Q: A helical tyrosine with lysines beside it marks this site on MoaC, the probable cyclic pyranopterin monophosphate synthase of Pyrobaculum aerophilum.

The target is: MIVDISKKPDVFRYARASANADVKKCNTAVAAKAATVASRYLPFLHPLPLSATAWCKDGKFYVEGIAHWQTGVEMDVLFGVLVGLLGSGAVKIENLRVEIKQKQTTPPIIENVNTSEAPITREGDLVASAYGRMKVVNLDIVKNPVEKGHPIYAAQTAAALNAKRLCELLGGPCPSVQHFKIEIITSDSVEVRTFIKARDITPAPEALFSAGVALLTIWDMIKKYEKDENGQYPYTYISELHLD

The starting nanobody is: EVQLVESGGGLVQPGGSLTLSCAASGFTFSDYWLAWYRQAPGKKRELVAGISSGGSTVYMDSVKGRFTISRDNAKNSVYLQMNSLRAEDTAVYYCAAEYGDSYIDYWGQGTLVTVSS

This is the structural model for those sequences.
Amino acid sequence: MIVDISKKPDVFRYARASANADVKKCNTAVAAKAATVASRYLPFLHPLPLSATAWCKDGKFYVEGIAHWQTGVEMDVLFGVLVGLLGSGAVKIENLRVEIKQKQTTPPIIENVNTSEAPITREGDLVASAYGRMKVVNLDIVKNPVEKGHPIYAAQTAAALNAKRLCELLGGPCPSVQHFKIEIITSDSVEVRTFIKARDITPAPEALFSAGVALLTIWDMIKKYEKDENGQYPYTYISELHLD
Amino acid sequence: EVQLVESGGGLVQPGGSLTLSCAASGFTFSDYWLAWYRQAPGKKRELVAGISSGGSTVYMDSVKGRFTISRDNAKNSVYLQMNSLRAEDTAVYYCAAEYGDSYIDYWGQGTLVTVSS
Repeated sequence: MIVDISKKPDVFRYARASANADVKKCNTAVAAKAATVASRYLPFLHPLPLSATAWCKDGKFYVEGIAHWQTGVEMDVLFGVLVGLLGSGAVKIENLRVEIKQKQTTPPIIENVNTSEAPITREGDLVASAYGRMKVVNLDIVKNPVEKGHPIYAAQTAAALNAKRLCELLGGPCPSVQHFKIEIITSDSVEVRTFIKARDITPAPEALFSAGVALLTIWDMIKKYEKDENGQYPYTYISELHLD
Repeated sequence: EVQLVESGGGLVQPGGSLTLSCAASGFTFSDYWLAWYRQAPGKKRELVAGISSGGSTVYMDSVKGRFTISRDNAKNSVYLQMNSLRAEDTAVYYCAAEYGDSYIDYWGQGTLVTVSS
């Protein structure tokens, strides 16, 4: 279910997300663009008119966004970081998190400096596997239906669909998916493993993307239960996401 | 003006039962997600149970099977039935209301539950 927001007022919504990754160059234009279209990929996100910017500093990749709208933008900017890092050639991503989210009556100030990058060149194995781990406060909520649906089943479906859609965001040649498998386990955290076979080009970015989308779909479905009293996420984040 | 008014807190022995009530006014109650949170001294406020506008329920593991959340839209009220109470259930319990997949829009003032011999 996409939650009913028809009675919510428009206010300025700001968020900043980040992750650690060792990349040689940063595809900030892909990240900012991905954030603006995140609701097309994360199935329970409301569409909104987002302005976004991205940058790298000291081994961290950042996306921030602003909208004057009915819903927050934290999931959109998290998606932007994920896609931006994949568009930058990352194979290991750590601590993908919301640094801050805010509601304001006046527009926040963001500097809008994004650079275009060429699409990544894809070489590697035609079989890929990825692993992801997300820390959450409420593991028991992940295991059970919520008002939006069942977090795990929704994540499996979103990941399978998105395994075929990363190149819409990155450009360039798309792998022809021949097999996709996903496993989601709730231990002391939410763990995901994806496995893809593809024709002609490596699906390694798609293995990472589908794992990340699974975790972000779960996060979006449980996010009201994960916030602290100040509306922040101090204990909810994707701690690791990497190729096997 | 929005009000959430909790009642039913008090002192109870371990193994005992209490029913908390929260009466709401100033908003369209049937549209809102309702919940009970609790805060023990020196601890952060935590979700206990929630109930959607459609009646779907969520419980934290430590209270599942012991606590039951319910709502009565005709009375603009949400309830928490607490059974088999333990010392670790001692906290201030807060009623909360939320609309539209955000964070809590309204909080009650809280009612104290003490579980002690």

How do they meet?

A: The binder's Trp33, Leu47 and Val58 rest against that tyrosine, Tyr225, while CDR3 reaches target lysines including Lys8, Lys148 and Lys223. Numbering is sequential along each chain, with no antibody scheme. All structures and outcomes here come from calculation, not experiment.

Q: What do Asp31Ser and Trp33Ala in CDR1 do, together with Gly50Trp in CDR2?

A: Computed binding goes down sharply. Asp31 forms a salt bridge with target Lys7, and Trp33 covers target Lys224 and Tyr225. The variant lacks both side chains and cannot be placed reliably, so its new contacts are unknown. The starting design remains the incumbent.

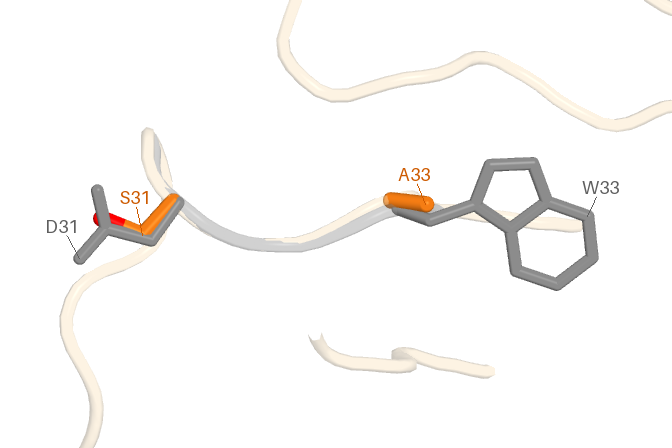
Trp33Ala and Asp31Ser, with the old binder overlaid on the new pose, old side chains gray and new ones orange; target residues, otherwise blue, are too distant to appear. Each close-up shows one of several predicted models, with close polar atoms joined by dashes; the discussion ignores those that don't recur across predictions.

Q: What about Ser56Asn in CDR2 with Ser102Asp in CDR3?

A: Predicted binding is improved, making this the incumbent. Where Ser102 only grazes the target, Asp102 forms salt bridges with its Lys8 and Arg13 and backbone hydrogen bonds to its Lys101 and Lys227. Asn56 newly brushes the target's Glu147 loop. Charge pairing is the likelier explanation, though the substitutions arrive together.

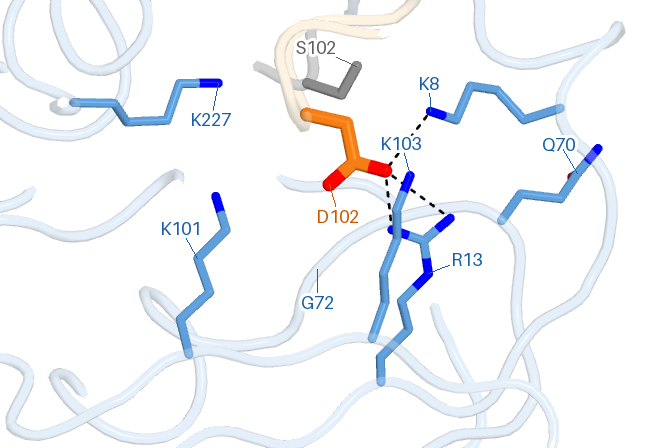
Ser102Asp, with target residues including Lys8, Arg13, Lys101 and Lys227.

Q: And Asp31Ser, Trp33Asp, Gly50Tyr, Asn56Ser and Tyr103Trp, spanning all three CDRs?

A: Computed binding goes up, and all five carry forward. Tyr50 takes over Trp33's packing against target Lys224 and Tyr225, while Asp33 pairs with that lysine, despite the target's acidic Glu147 nearby. This division of labour may offset Ser31 losing the salt bridge to target Lys7. Trp103, like the tyrosine it replaces, lies along target Lys101, Gln102 and Lys103.

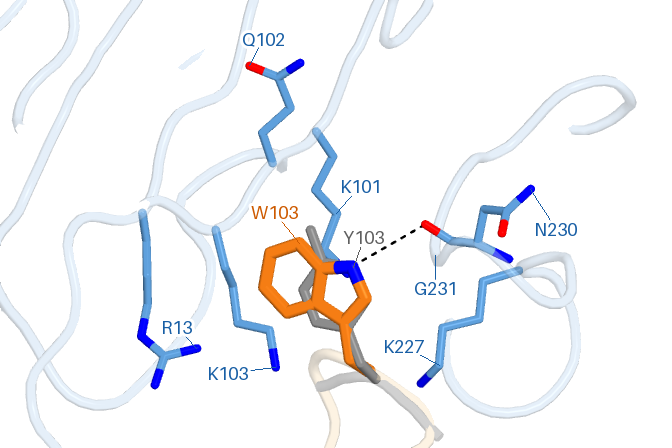
Tyr103Trp, with target Lys101, Gln102, Lys103 and Asn230.

Q: What does Ser56Asn do alone?

A: Predicted binding is essentially unchanged, so the incumbent keeps serine. Asparagine leans on target Glu147, where serine has no consistent contact, to no evident benefit. That suggests Asp102 drives the earlier paired gain.

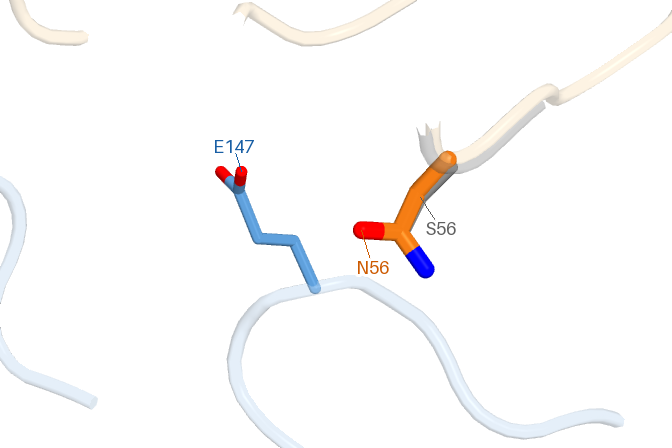
Ser56Asn, with target Glu147.

Q: How do Tyr99Gln and Gly100Gln in CDR3 fare?

A: Predicted binding is greatly reduced, and neither stays. Tyr99 hydrogen-bonds to target Asp4 and nestles against target Ile5, Lys7 and Lys8; Gln99 retains only Lys8. Gln100 reaches target Val3 and Lys8, but the binder's Asp101 loses its salt bridge to target Lys223. Removing the ring, replacing a flexible glycine, or both could be responsible.

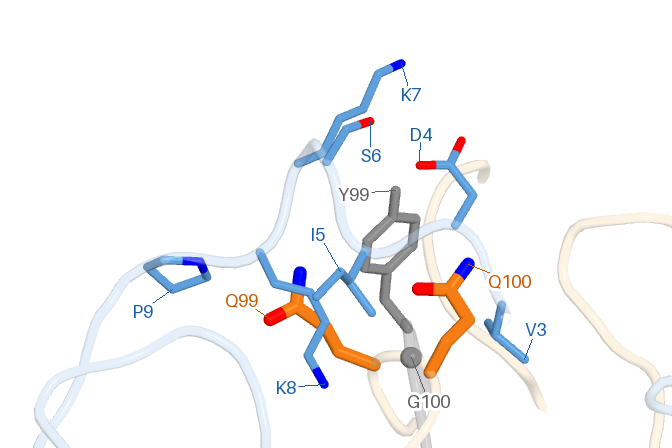
Tyr99Gln and Gly100Gln, with the target stretch from Val3 to Pro9.

Q: Suppose CDR3 takes Asp101Glu and Trp103Tyr?

A: Computed binding goes up, giving a new incumbent. Tryptophan's hydrogen bond to the backbone of target Asn230 gives way to tyrosine's bonds with the backbone of target Lys101, Gln102 and Lys103, plus packing against target Asn230 and Gly231. The longer Glu101 keeps the salt bridge to target Lys148 but loses that to Lys223. The smaller ring may fit better, although neither substitution is isolated.

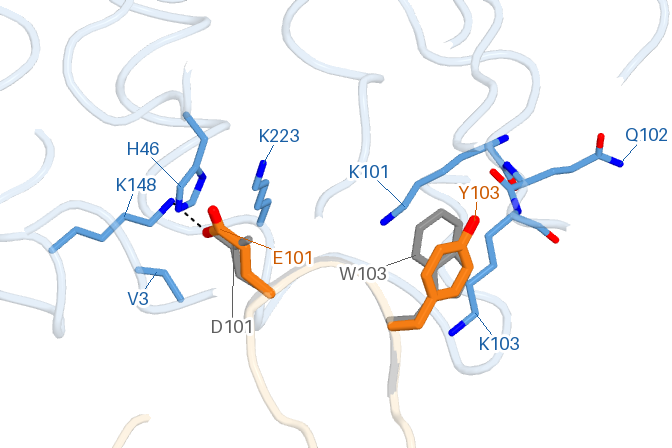
Trp103Tyr and Asp101Glu, with target Lys101, Gln102, Lys103, Lys148 and Lys223.

Q: What follows from Tyr50Trp and Val58Ser in CDR2, plus Tyr99Glu and Asp102Trp in CDR3?

A: Computed binding goes down steeply, and the incumbent stands. No dependable arrangement emerges, leaving only the old contacts to interpret. Tyr50 and Val58 flank target Tyr225, Tyr99 holds the target's N-terminal loop, and Asp102 pairs with its Lys8 and Arg13. Disturbing them all at once probably removes too much support.

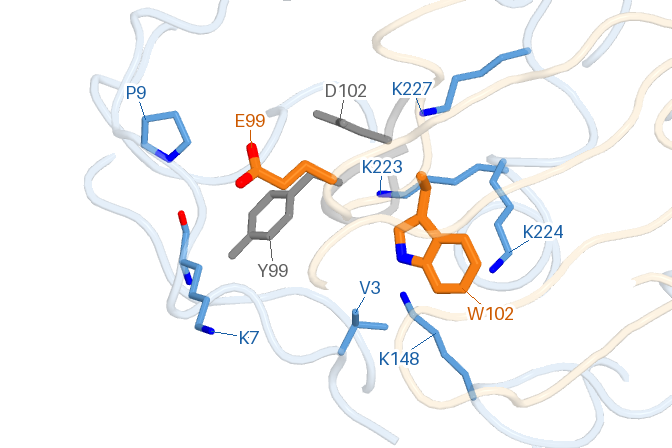
Asp102Trp and Tyr99Glu, with the old binder overlaid on the new pose and target residues including Lys7, Lys148 and Lys224.

Q: And framework Asp61Lys, with Gly100Asn and Glu101Asp in CDR3?

A: Predicted binding is reduced, so the variant is dropped. Asp61's hydrogen bonds with target Asn138 and Asp140 become a glancing lysine contact, while Asp101 still pairs with target Lys148. Asn100 bonds to the backbone of target Asp4, which glycine only skims, and the binder's Tyr99 loses hold of that residue. A side chain at 100 may therefore compete with its neighbour.

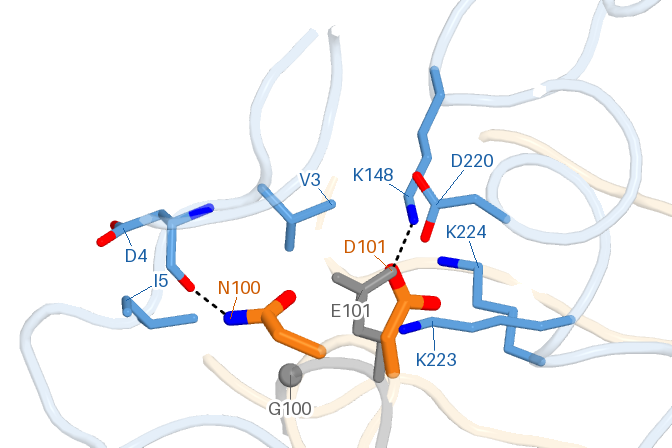
Glu101Asp and Gly100Asn, with target Val3, Asp4, Lys148 and Lys224.

Q: What if Asp61Lys and Glu101Asp come with Ser56Arg instead?

A: Computed binding goes down slightly; the incumbent holds. Arg56 lies against target Val146 and Glu147, making more contact than serine, and Asp101 pairs with target Lys148 and Lys223. Lys61 again forfeits aspartate's hydrogen bonds. These mixed changes do not clearly explain the small decline.

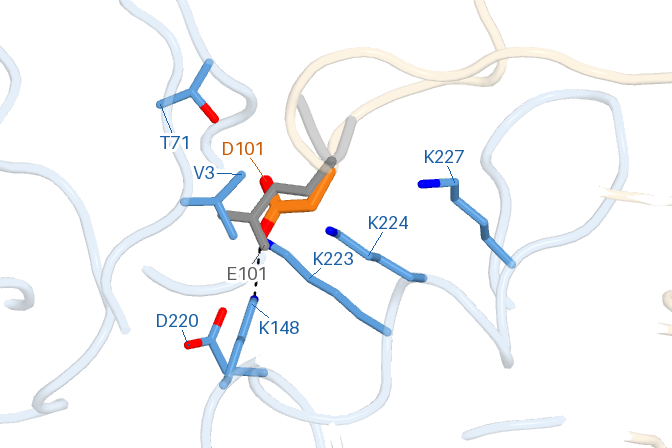
Glu101Asp, with target Lys148, Asp220, Lys223 and Lys227.

Q: How about Ser52Thr, Ser56His and Thr57Ile in CDR2, with Asp61Lys and Tyr103Phe?

A: Predicted binding is improved, and this variant becomes the incumbent. Both serines hardly reach target Glu147, whereas Thr52 hydrogen-bonds to it and His56 rests on it and neighbouring Val146. Position 57 still has no lasting contact, and Lys61 lies against target Asp140. Phe103 preserves tyrosine's packing without its hydroxyl bonds. Better coverage of the Glu147 loop plausibly helps, but no single substitution can claim the gain.

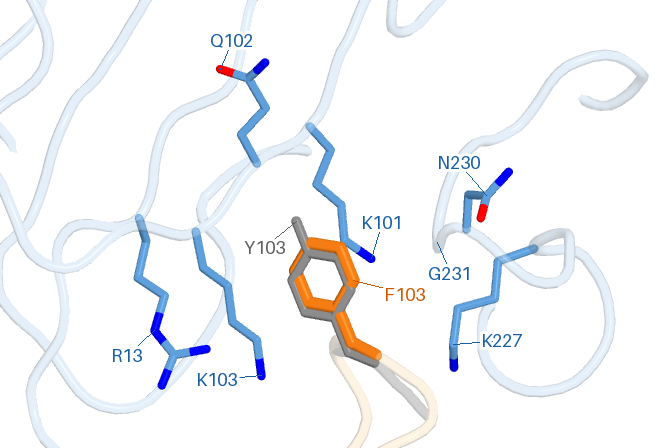
Tyr103Phe, with target Lys101, Gln102, Lys103, Asn230 and Gly231.

Q: What happens with Thr52Asn and His56Asn?

A: Computed binding stays about level, and neither is adopted. Asn52 preserves the hydrogen bond to target Glu147, and Asn56 covers the same target residues as histidine. The amides seem adequate stand-ins.

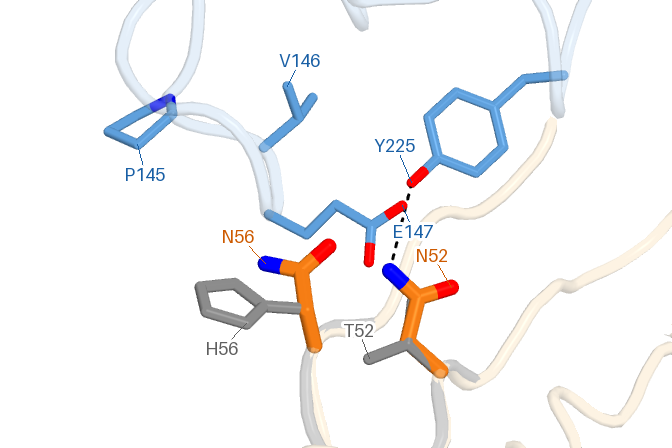
His56Asn and Thr52Asn, with target Pro145, Val146, Glu147 and Tyr225.

Q: And Thr52His with His56Asn?

A: Predicted binding is about unchanged, leaving the incumbent in place. His52 keeps the bond to target Glu147 and adds one to target Tyr225, while Asn56 sits more loosely than histidine. The effects may cancel, or both positions may simply be tolerant.

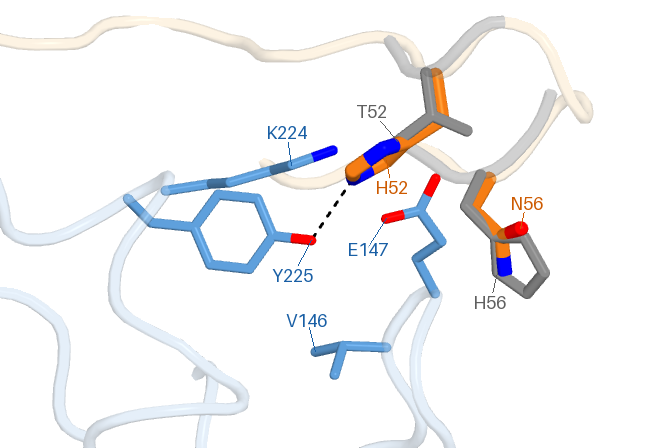
Thr52His and His56Asn, with target Val146, Glu147, Lys224 and Tyr225.

Q: What do Gly100Phe and Phe103Gln do in CDR3?

A: Computed binding goes down by a wide margin, and both are discarded. Phe100 gains packing on target residues including Val3, His46 and Thr71, but the binder's Tyr99 again loses target Asp4. Gln103 keeps only target Lys103 from the patch the ring covers. Crowding at 100 and lost aromatic packing are both plausible causes.

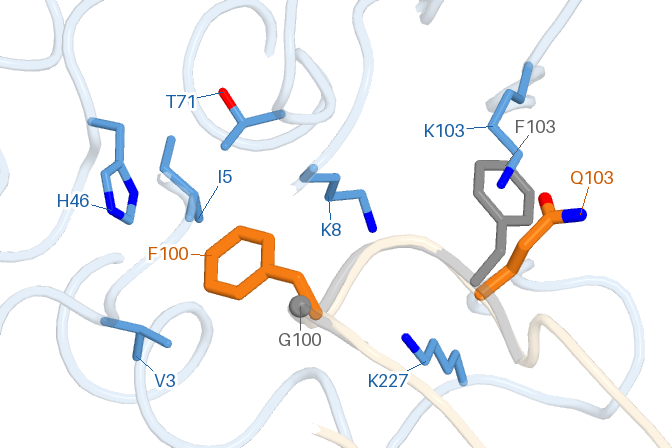
Phe103Gln and Gly100Phe, with target Val3, His46, Thr71 and Lys103.

Q: What about Phe103Tyr alone?

A: Predicted binding is effectively unchanged, so phenylalanine stays. The hydroxyl restores hydrogen bonds to the backbone of target Lys101, Gln102 and Lys103, with the same packing. Elsewhere, hydrogen bonds to target Lys7 and a salt bridge to target Lys223 disappear. The ring appears to matter more than the hydroxyl.

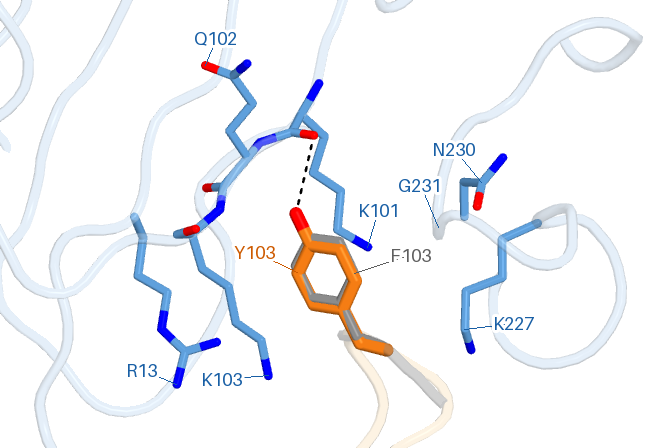
Phe103Tyr, with target Lys101, Gln102, Lys103, Asn230 and Gly231.

Q: Which design is best overall?

A: The incumbent carrying Thr52, His56 and Phe103, whose predicted binding is greatly improved over the start.

Its sequence is: EVQLVESGGGLVQPGGSLTLSCAASGFTFSSYDLAWYRQAPGKKRELVAYITSGGHIVYMKSVKGRFTISRDNAKNSVYLQMNSLRAEDTAVYYCAAEYGEDFIDYWGQGTLVTVSS

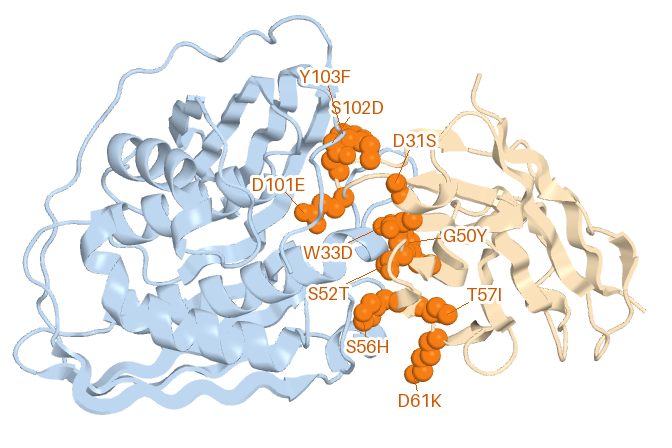
The whole final complex, target pale blue and binder pale orange, with side chains that differ from the start as orange spheres.

Q: What does this target want from a binder?

A: The predictions favor acids facing its basic residues: binder Asp33 at target Lys224, Glu101 at target Lys148 and Lys223, and Asp102 at target Lys8 and Arg13. They also favor aromatic packing, with binder Tyr50 joining Leu47 and Val58 around target Tyr225, Tyr99 on the target's N-terminal loop, and phenylalanine or tyrosine at binder position 103. Near target Glu147, binder positions 52 and 56 accept several polar side chains.

They argue against replacing the binder's rings at 99 or 103 with polar chains, putting bulk in place of Asp102, or enlarging Gly100, though each warning rests on combined substitutions. Extra contacts alone do not ensure better predicted binding, especially when a neighbour loses its own.